# Substitutions in a minibinder against a PaaI family thioesterase

The target is a PaaI family thioesterase from Actinomycetes, possibly one domain of the protein.

Target sequence: MDDAPFDSVDPVARGRHYSWPALPDAAERSVHAGLEALRLIIDGERHLSPGAHTLGVRLSAAEVGAVTMTAEPAEWALNNGGTVHGGIVSGWVDTALGYATATVVEEGVGYSTLDLTVRYIRALRLERTPATIRAEVEHAGRSTCVVQVRVTDTDGRTCASASGVMMLFRP

The site spans a strand surface bearing L114, M167 and F169, a helix carrying A26, R29 and S30, and loops that include R142, S143 and R170. The 72-residue binder meets it with two helices.

Starting binder: SFLAGMTTEERKAYELQVMEDQLVHIDDMQEGWVQLMKEAGASPKELKKLKKSLKAGKQEVKEDRLAEIEAI

Co-folded model of the target and the binder:
């Protein structure tokens, strides 16, 4: 008898309905940096990027050199151990790197992730979400921005600690 | 780790290759940003200034990385 457990078909497939905002036009995308742009996102006047939206994050606070996000994952985000997938957590971290960088550069400065290092410290369980993601700029140079990130559960325990480098595209 | 057991010479050569690959990635990211700014209405003069600035930024990253590799 050939009985491969995960080949056998789950008779009730899991699914989720989701949608995402359209990618804005080039003019809007060219000025996404800056603290005012983040205020528009926090106030609901501007959308998150489609990827950030899909990953279930919300930007809740921004100030020069730091941002706070929350993330509300659900069953779709789980690994086989029943905790939030490390790759999903890394996606939150990457999003936070970008937002933190946006607080210390002017409109018209582009950026992309050059490096990301994530240390997974404690498993994140759904019952201890929303998770809080705090990103703080460690160094803002002409060409790069270094950001430190922590992910905490509702008990305040650190679930991940990360650092990243953003390449800056200054006019 | 993969890097354990390398001589210093081998380690520097490996890191130089990683840097070269990363510089190509930076080129791709910069080209994407230039294309975005063009689509956003940047003039040819503005695009020329932007490309010059981006080249300087890439050079700075390269110099920083070379200094790190030299210190291995």
């Amino acid at each position: 008898m050939d009985d491969a457990p995960f080949d056998s078909v789950d008779p009730v497939a899991r699914g989720r309905h989701y949608s995402w905002p359209a990618l804005p036009d080039a003019a809007e995308r060219s000025v996404h940096a800056g603290l005012e742009a983040l205020r528009l996102i926090i106030d609901g006047e501007r959308h998150l990027s489609p990827g950030a939206h899909t990953l279930g994050v919300r930007l809740s606070a921004a100030e020069v050199g730091a941002v706070t996000m929350t993330a509300e994952p659900a069953e779709w985000a789980l690994n086989n151990g029943g905790t939030v997938h490390g790759g999903i957590v890394s996606g939150w971290v990457d999003t936070a790197l970008g937002y933190a960088t946006a607080t210390v550069v002017e409109e018209g400065v582009g950026y992309s992730t050059l490096d990301l290092t994530v240390r997974y410290i404690r498993a994140l369980r759904l019952e201890r979400t929303p998770a809080t993601i705090r990103a703080e700029v460690e160094h803002a140079g002409r060409s790069t921005c270094v950001v430190q990130v922590r992910v905490t559960d509702t008990d305040g325990r650190t679930c991940a600690s990360a650092s990243g480098v953003m390449m800056l595209f200054r006019p | 780790s993969f890097l354990a057991g390398m001589t210093t010479e081998e380690r520097k050569a490996y890191e130089l290759q990683v840097m070269e690959d990363q510089l190509v990635h930076i080129d791709d990211m910069q080209e994407g940003w230039v294309q975005l700014m063009k689509e956003a209405g940047a003039s040819p003069k503005e695009l020329k200034k932007l490309k010059k600035s981006l080249k300087a930024g890439k050079q700075e990253v390269k110099e920083d990385r070379l200094a790190e590799i030299e210190a291995i």

All structures and binding outcomes here are computed, not measured. Every substitution is in the binder, and each variant is compared with the reference, the best design so far.

## G57S

Should G57S be considered a gain-of-binding variant? Yes, it is predicted to gain binding. G57, in helix 2, offers target S143 only a backbone hydrogen bond. Serine rests against S143 and hydrogen-bonds to both it and target R142, so a small hydroxyl seems to suit this polar loop. This becomes the reference.

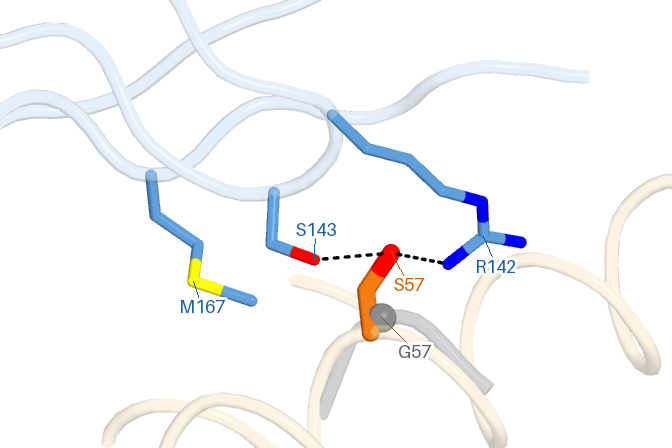
G57S near target R142 and S143, with the old side chain gray, the new one orange and target residues blue. Each close-up shows one of several predicted models, with close polar atoms joined by dashes; some don't hold up in repeat predictions, and the text doesn't count them.

## W33Y

Does W33Y enhance binding to the target? No, it reduces predicted binding. In helix 1, W33 covers target S30, V109, G110 and F169. Tyrosine hydrogen-bonds to the backbone of target G108, G110 and F169 but gives up S30 and V109. In this background, the lost coverage probably outweighs the new bonds.

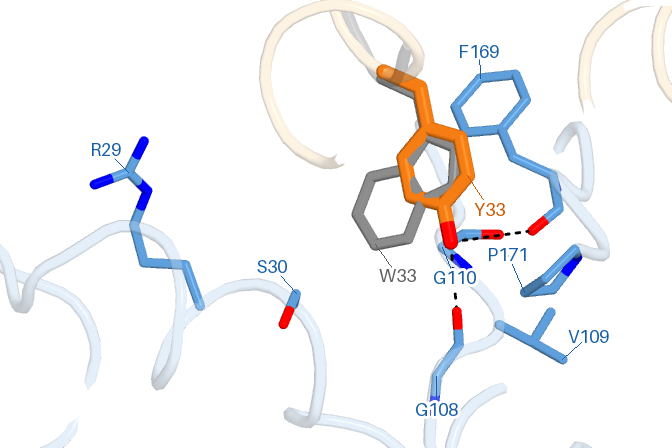
W33Y beside target S30, G108, V109, G110 and F169.

## Q22M, K58I, E60A and V61K

How does this set change affinity? It probably lowers it sharply, and no reliable bound structure emerges. In the reference, Q22 and E60 hydrogen-bond to target D115 and S143 respectively, while V61 lies against target M167 and K58 grazes it. Putting a charge beside that methionine may be costly, but no substitution is isolated.

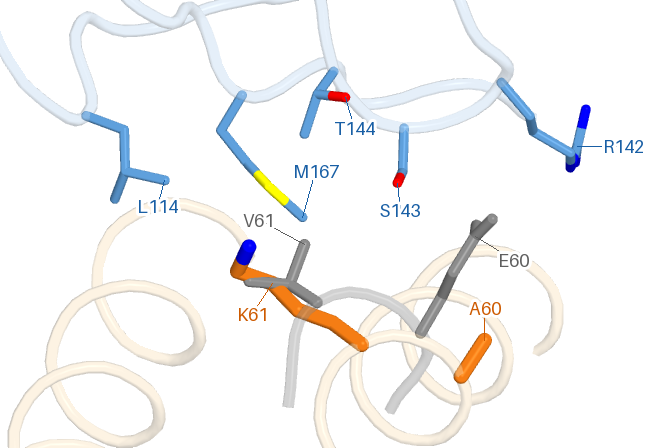
V61K and E60A near target S143 and M167.

## M29E

For someone working through a panel of designs, does M29E make the binder stick better? No, predicted binding stays roughly where it is. Glutamate keeps this helix 1 position's contacts with target S112 and F169, loses target M167 and hydrogen-bonds to S112. The trade appears even, and the reference stands.

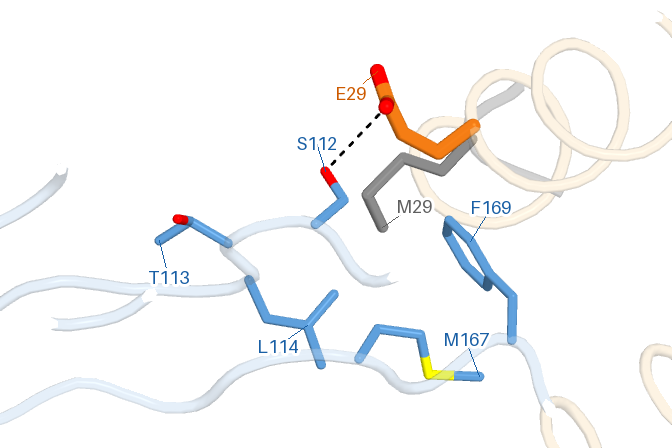
M29E with target S112, M167 and F169.

## E39D, S53R, L54E and A56L

How do these change binding? They severely erode predicted binding, leaving the placement uncertain. E39 and A56 are peripheral, but S53 hydrogen-bonds to target R142 and the R170 backbone, and L54 meets target F169. Arginine among arginines, or a carboxylate against an aromatic ring, could be responsible.

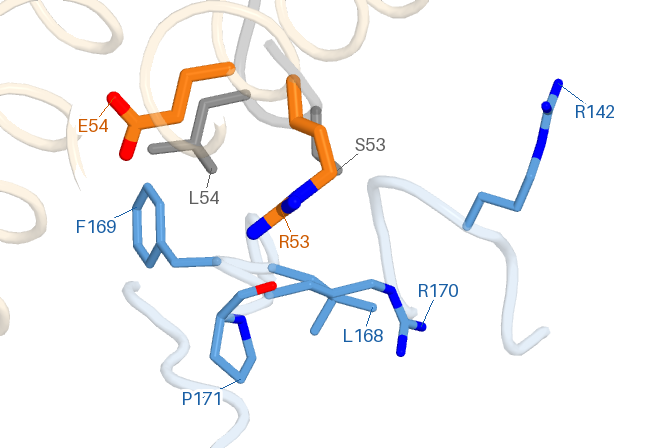
S53R and L54E near target R142, F169 and R170.

## L3E, H25R, M29L and L36F

Would dropping this variant mean missing a better binder? Yes, it is predicted to bind better. H25 only brushes target T113, whereas arginine hydrogen-bonds to that backbone and lies along target L114. F36 adds target A26 to leucine's contacts with target R29 and S30. L29 keeps target S112 and F169 but not M167, and position 3 makes no steady contact either way. Binder W33 also loses target S30 and V109.

The longer reach of arginine and broader face of phenylalanine plausibly help, though credit belongs to the group. All four enter the reference.

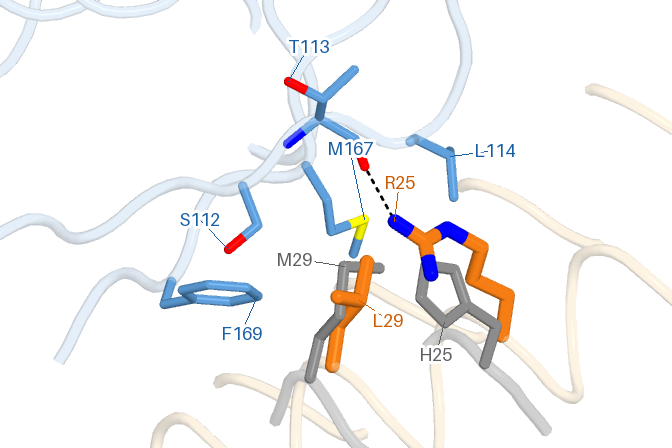
M29L and H25R beside target S112, T113, L114 and F169.

## Q22F, F36E, E39L and K58Q

Do these make a gain-of-binding variant? No, the predicted loss is large, with no dependable binding mode. Q22 contacts target L114, while E39 and K58 sit at the margins. Exchanging the F36 ring, which covers target A26, R29 and S30, for a charge is a plausible but unproven cause.

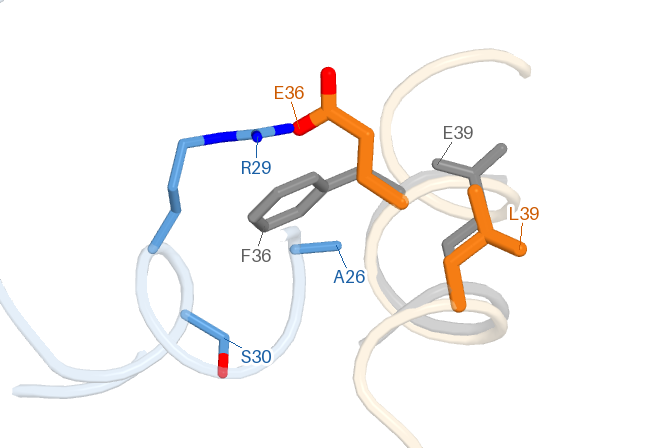
F36E and E39L near target A26, R29 and S30, with the variant laid onto the earlier design's pose.

## Q30N, E39K, K49R and S57N

Does this combination enhance binding? No, it greatly reduces predicted binding, and the complex cannot be modelled with confidence. E39 and K49 contribute little contact. Shortening Q30 may withdraw it from target F169, and asparagine may crowd the spot where S57 bonds to target R142 and S143.

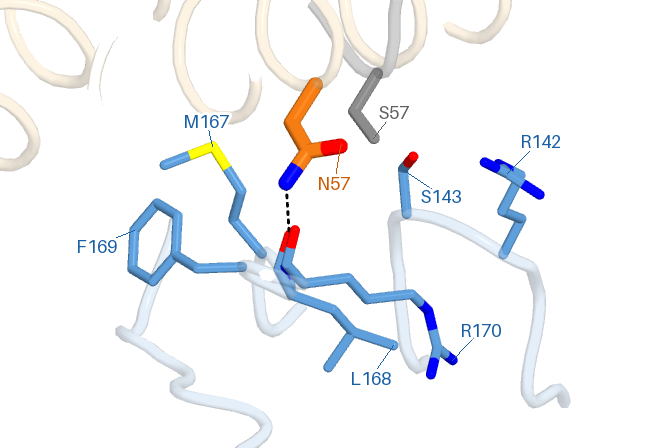
S57N near target R142 and S143.

## R25F, F36N, L50Y and L54E

How do these change affinity? They probably lower it steeply, and no convincing pose remains. Phenylalanine cannot supply the R25 side chain's hydrogen bond to target T113. Polar residues replace F36 on the target helix and L54 on target F169, while L50 only skims target R170 and P171. Several losses may add up.

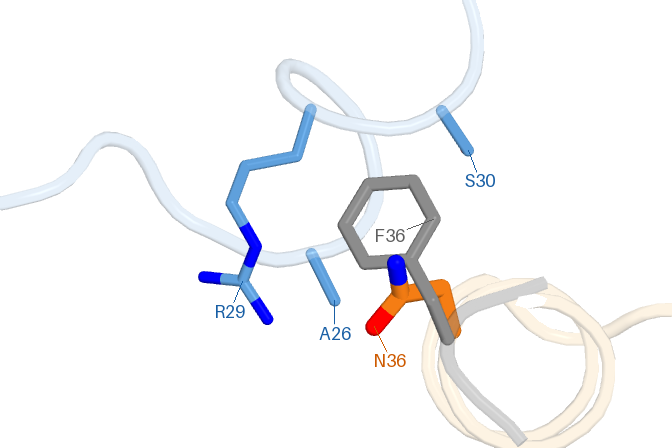
F36N near target A26, R29 and S30.

## L29I, W33M, K49M and V61L

Do these make the binder stick better? No, predicted binding is much worse, with no trustworthy arrangement. L29 and W33 both contact target F169, V61 meets target M167, and K49 has no steady partner. The replacements are all hydrophobic, which suggests that shape matters too.

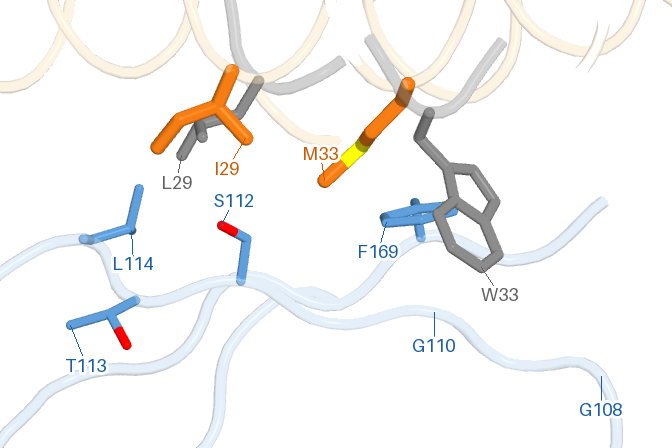
L29I and W33M near target G110, S112 and F169.

## I26W

Briefly, what does I26W do to binding? It badly erodes predicted binding. From helix 1, I26 bridges target L114 and M167. Tryptophan keeps M167 but swaps L114 for target S143. Binder S57 loses its bond to target R142 and its packing against S143, and binder V61 leaves M167, so the bulky ring probably displaces helix 2.

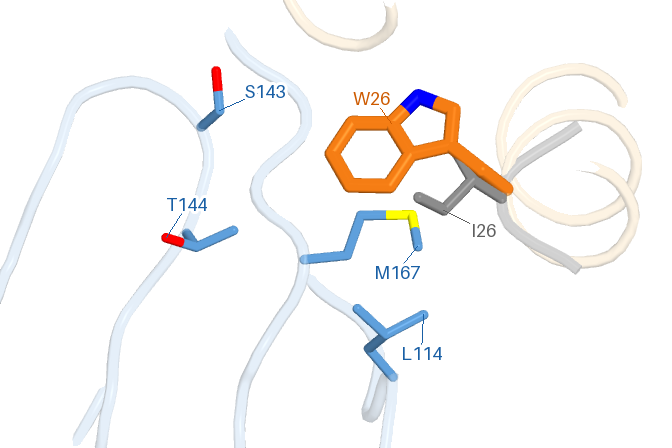
I26W among target L114, S143 and M167.

## I26T

Would omitting I26T mean missing a better binder? No, predicted binding declines. Threonine retains target M167 but loses target L114, while binder R25 and S57 lose their packing against L114 and target S143 respectively. It seems too small and polar to fill this hydrophobic space.

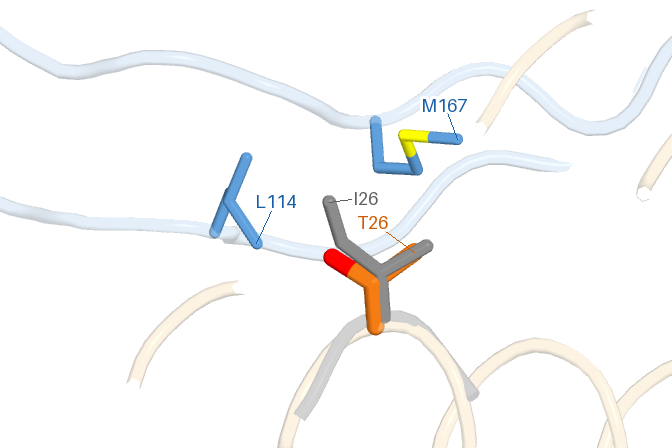
I26T beside target L114 and M167.

## R25G, I26L, A40I and S53D

Does this set count as a gain of binding? No, predicted binding falls drastically, and the docking is unresolved. Glycine removes the side chain reaching target T113 and L114, and leucine reshapes position 26. Isoleucine adds bulk against target A26, and aspartate alters the bonding partner of target R142 and R170. Their effects cannot be separated.

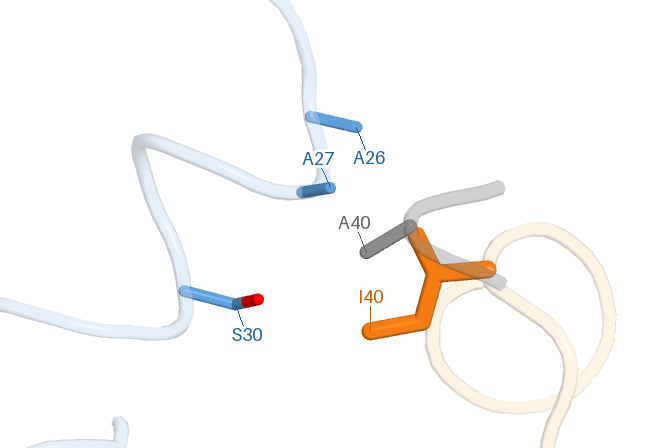
A40I near target A26, A27 and S30.

## Q22M, W33Y, K45E and K49R

Does this variant enhance binding? Yes, it enhances predicted binding. M22 keeps glutamine's contact with target L114, now with a nonpolar side chain. Y33 retains target G110 and F169 and adds a hydrogen bond to target H32. Positions 45 and 49 make no steady contact before or after. Binder M37 gains target S30, while binder Q30 leaves F169 and binder S57 stops packing against target S143.

W33Y alone lowers predicted binding in the earlier background. Here tryptophan has already lost target S30 and V109, so tyrosine may sacrifice less, or its companions may compensate. All four are carried forward.

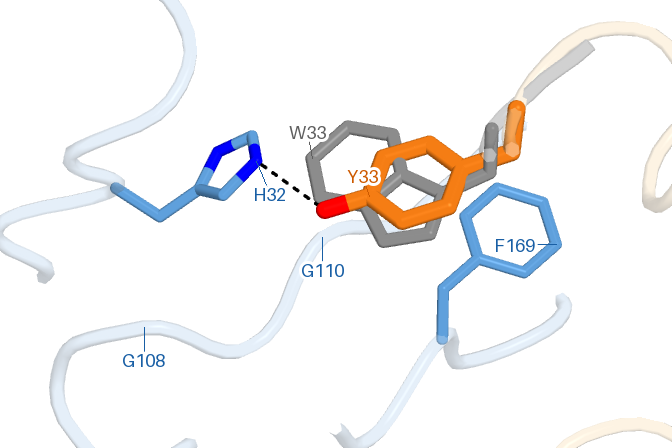
W33Y with target H32, G110 and F169.

## E15F, M22Q, M37R and S53N

How does this group change affinity? It probably lowers it. Q22 keeps target L114 and bonds to target D115, N53 adds the target P171 backbone to serine's bond with R170, and position 15 still lacks steady contact. However, R37 only grazes target S30, where methionine sits snugly, and binder Y33 loses target H32. These losses apparently outweigh the added bonds.

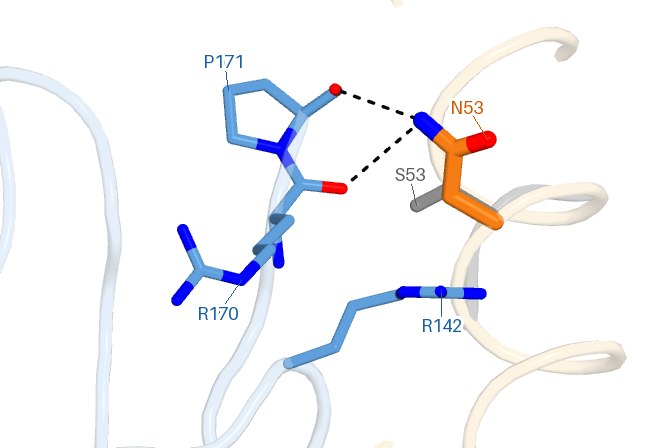
S53N near target R170 and P171.

## L54W

Does L54W make the binder stick better? No, it makes predicted binding far worse. Tryptophan keeps leucine's contact with target F169 and bonds to the target R170 backbone, while binder Q30 and L50 gain target F169 and P171 respectively. Yet binder L29, Y33 and M37 lose target L114, H32 and S30 respectively. Extra bulk on helix 2 may unseat helix 1.

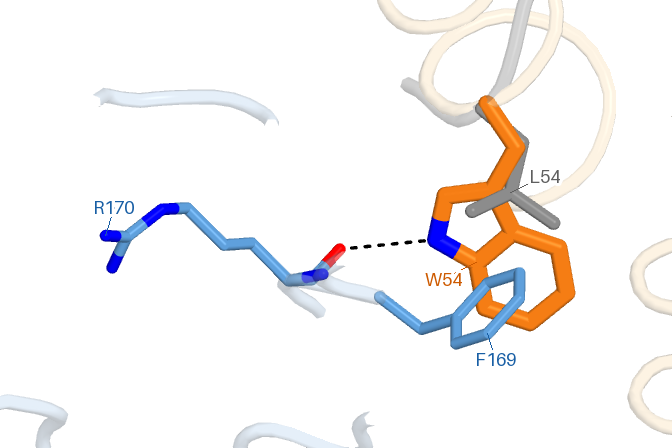
L54W beside target F169 and R170.

## The resulting design

The best design carries L3E, Q22M, H25R, M29L, W33Y, L36F, K45E, K49R and G57S. It is predicted to bind far better than the start, through a confidently modelled interface.

Final binder: SFEAGMTTEERKAYELQVMEDMLVRIDDLQEGYVQFMKEAGASPEELKRLKKSLKASKQEVKEDRLAEIEAI

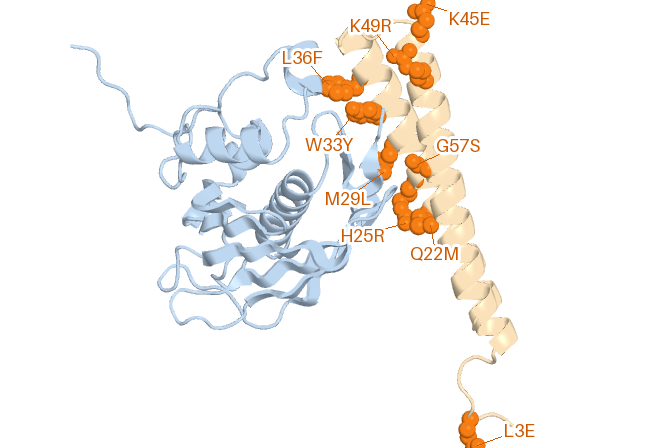
The whole final complex, with the target pale blue, the binder pale orange and side chains that differ from the start as orange spheres.

## What this target wants

The predictions favor fitted, mostly hydrophobic side chains over target L114, M167 and F169, supplied by binder M22, I26, L29, L54 and V61. Position 26 prefers isoleucine to tryptophan or threonine, and 54 prefers leucine to tryptophan. Position 29 is more forgiving and tolerates glutamate.

Around this core, they favor small hydroxyls at binder 53 and 57, near target R170 and S143, with binder E60 also bonding to S143. Binder R25 reaches the target strand's backbone, and F36, M37 and A40 cover the target helix. Position 33 suits an aromatic ring, with the choice apparently depending on its neighbors. Most of these preferences rest on grouped substitutions or contacts alone.

The predictions argue against oversized rings at binder 26 and 54 and, less certainly, against polar residues at 36, charge at 54 or 61, and hydrogen bonds gained at the expense of existing packing.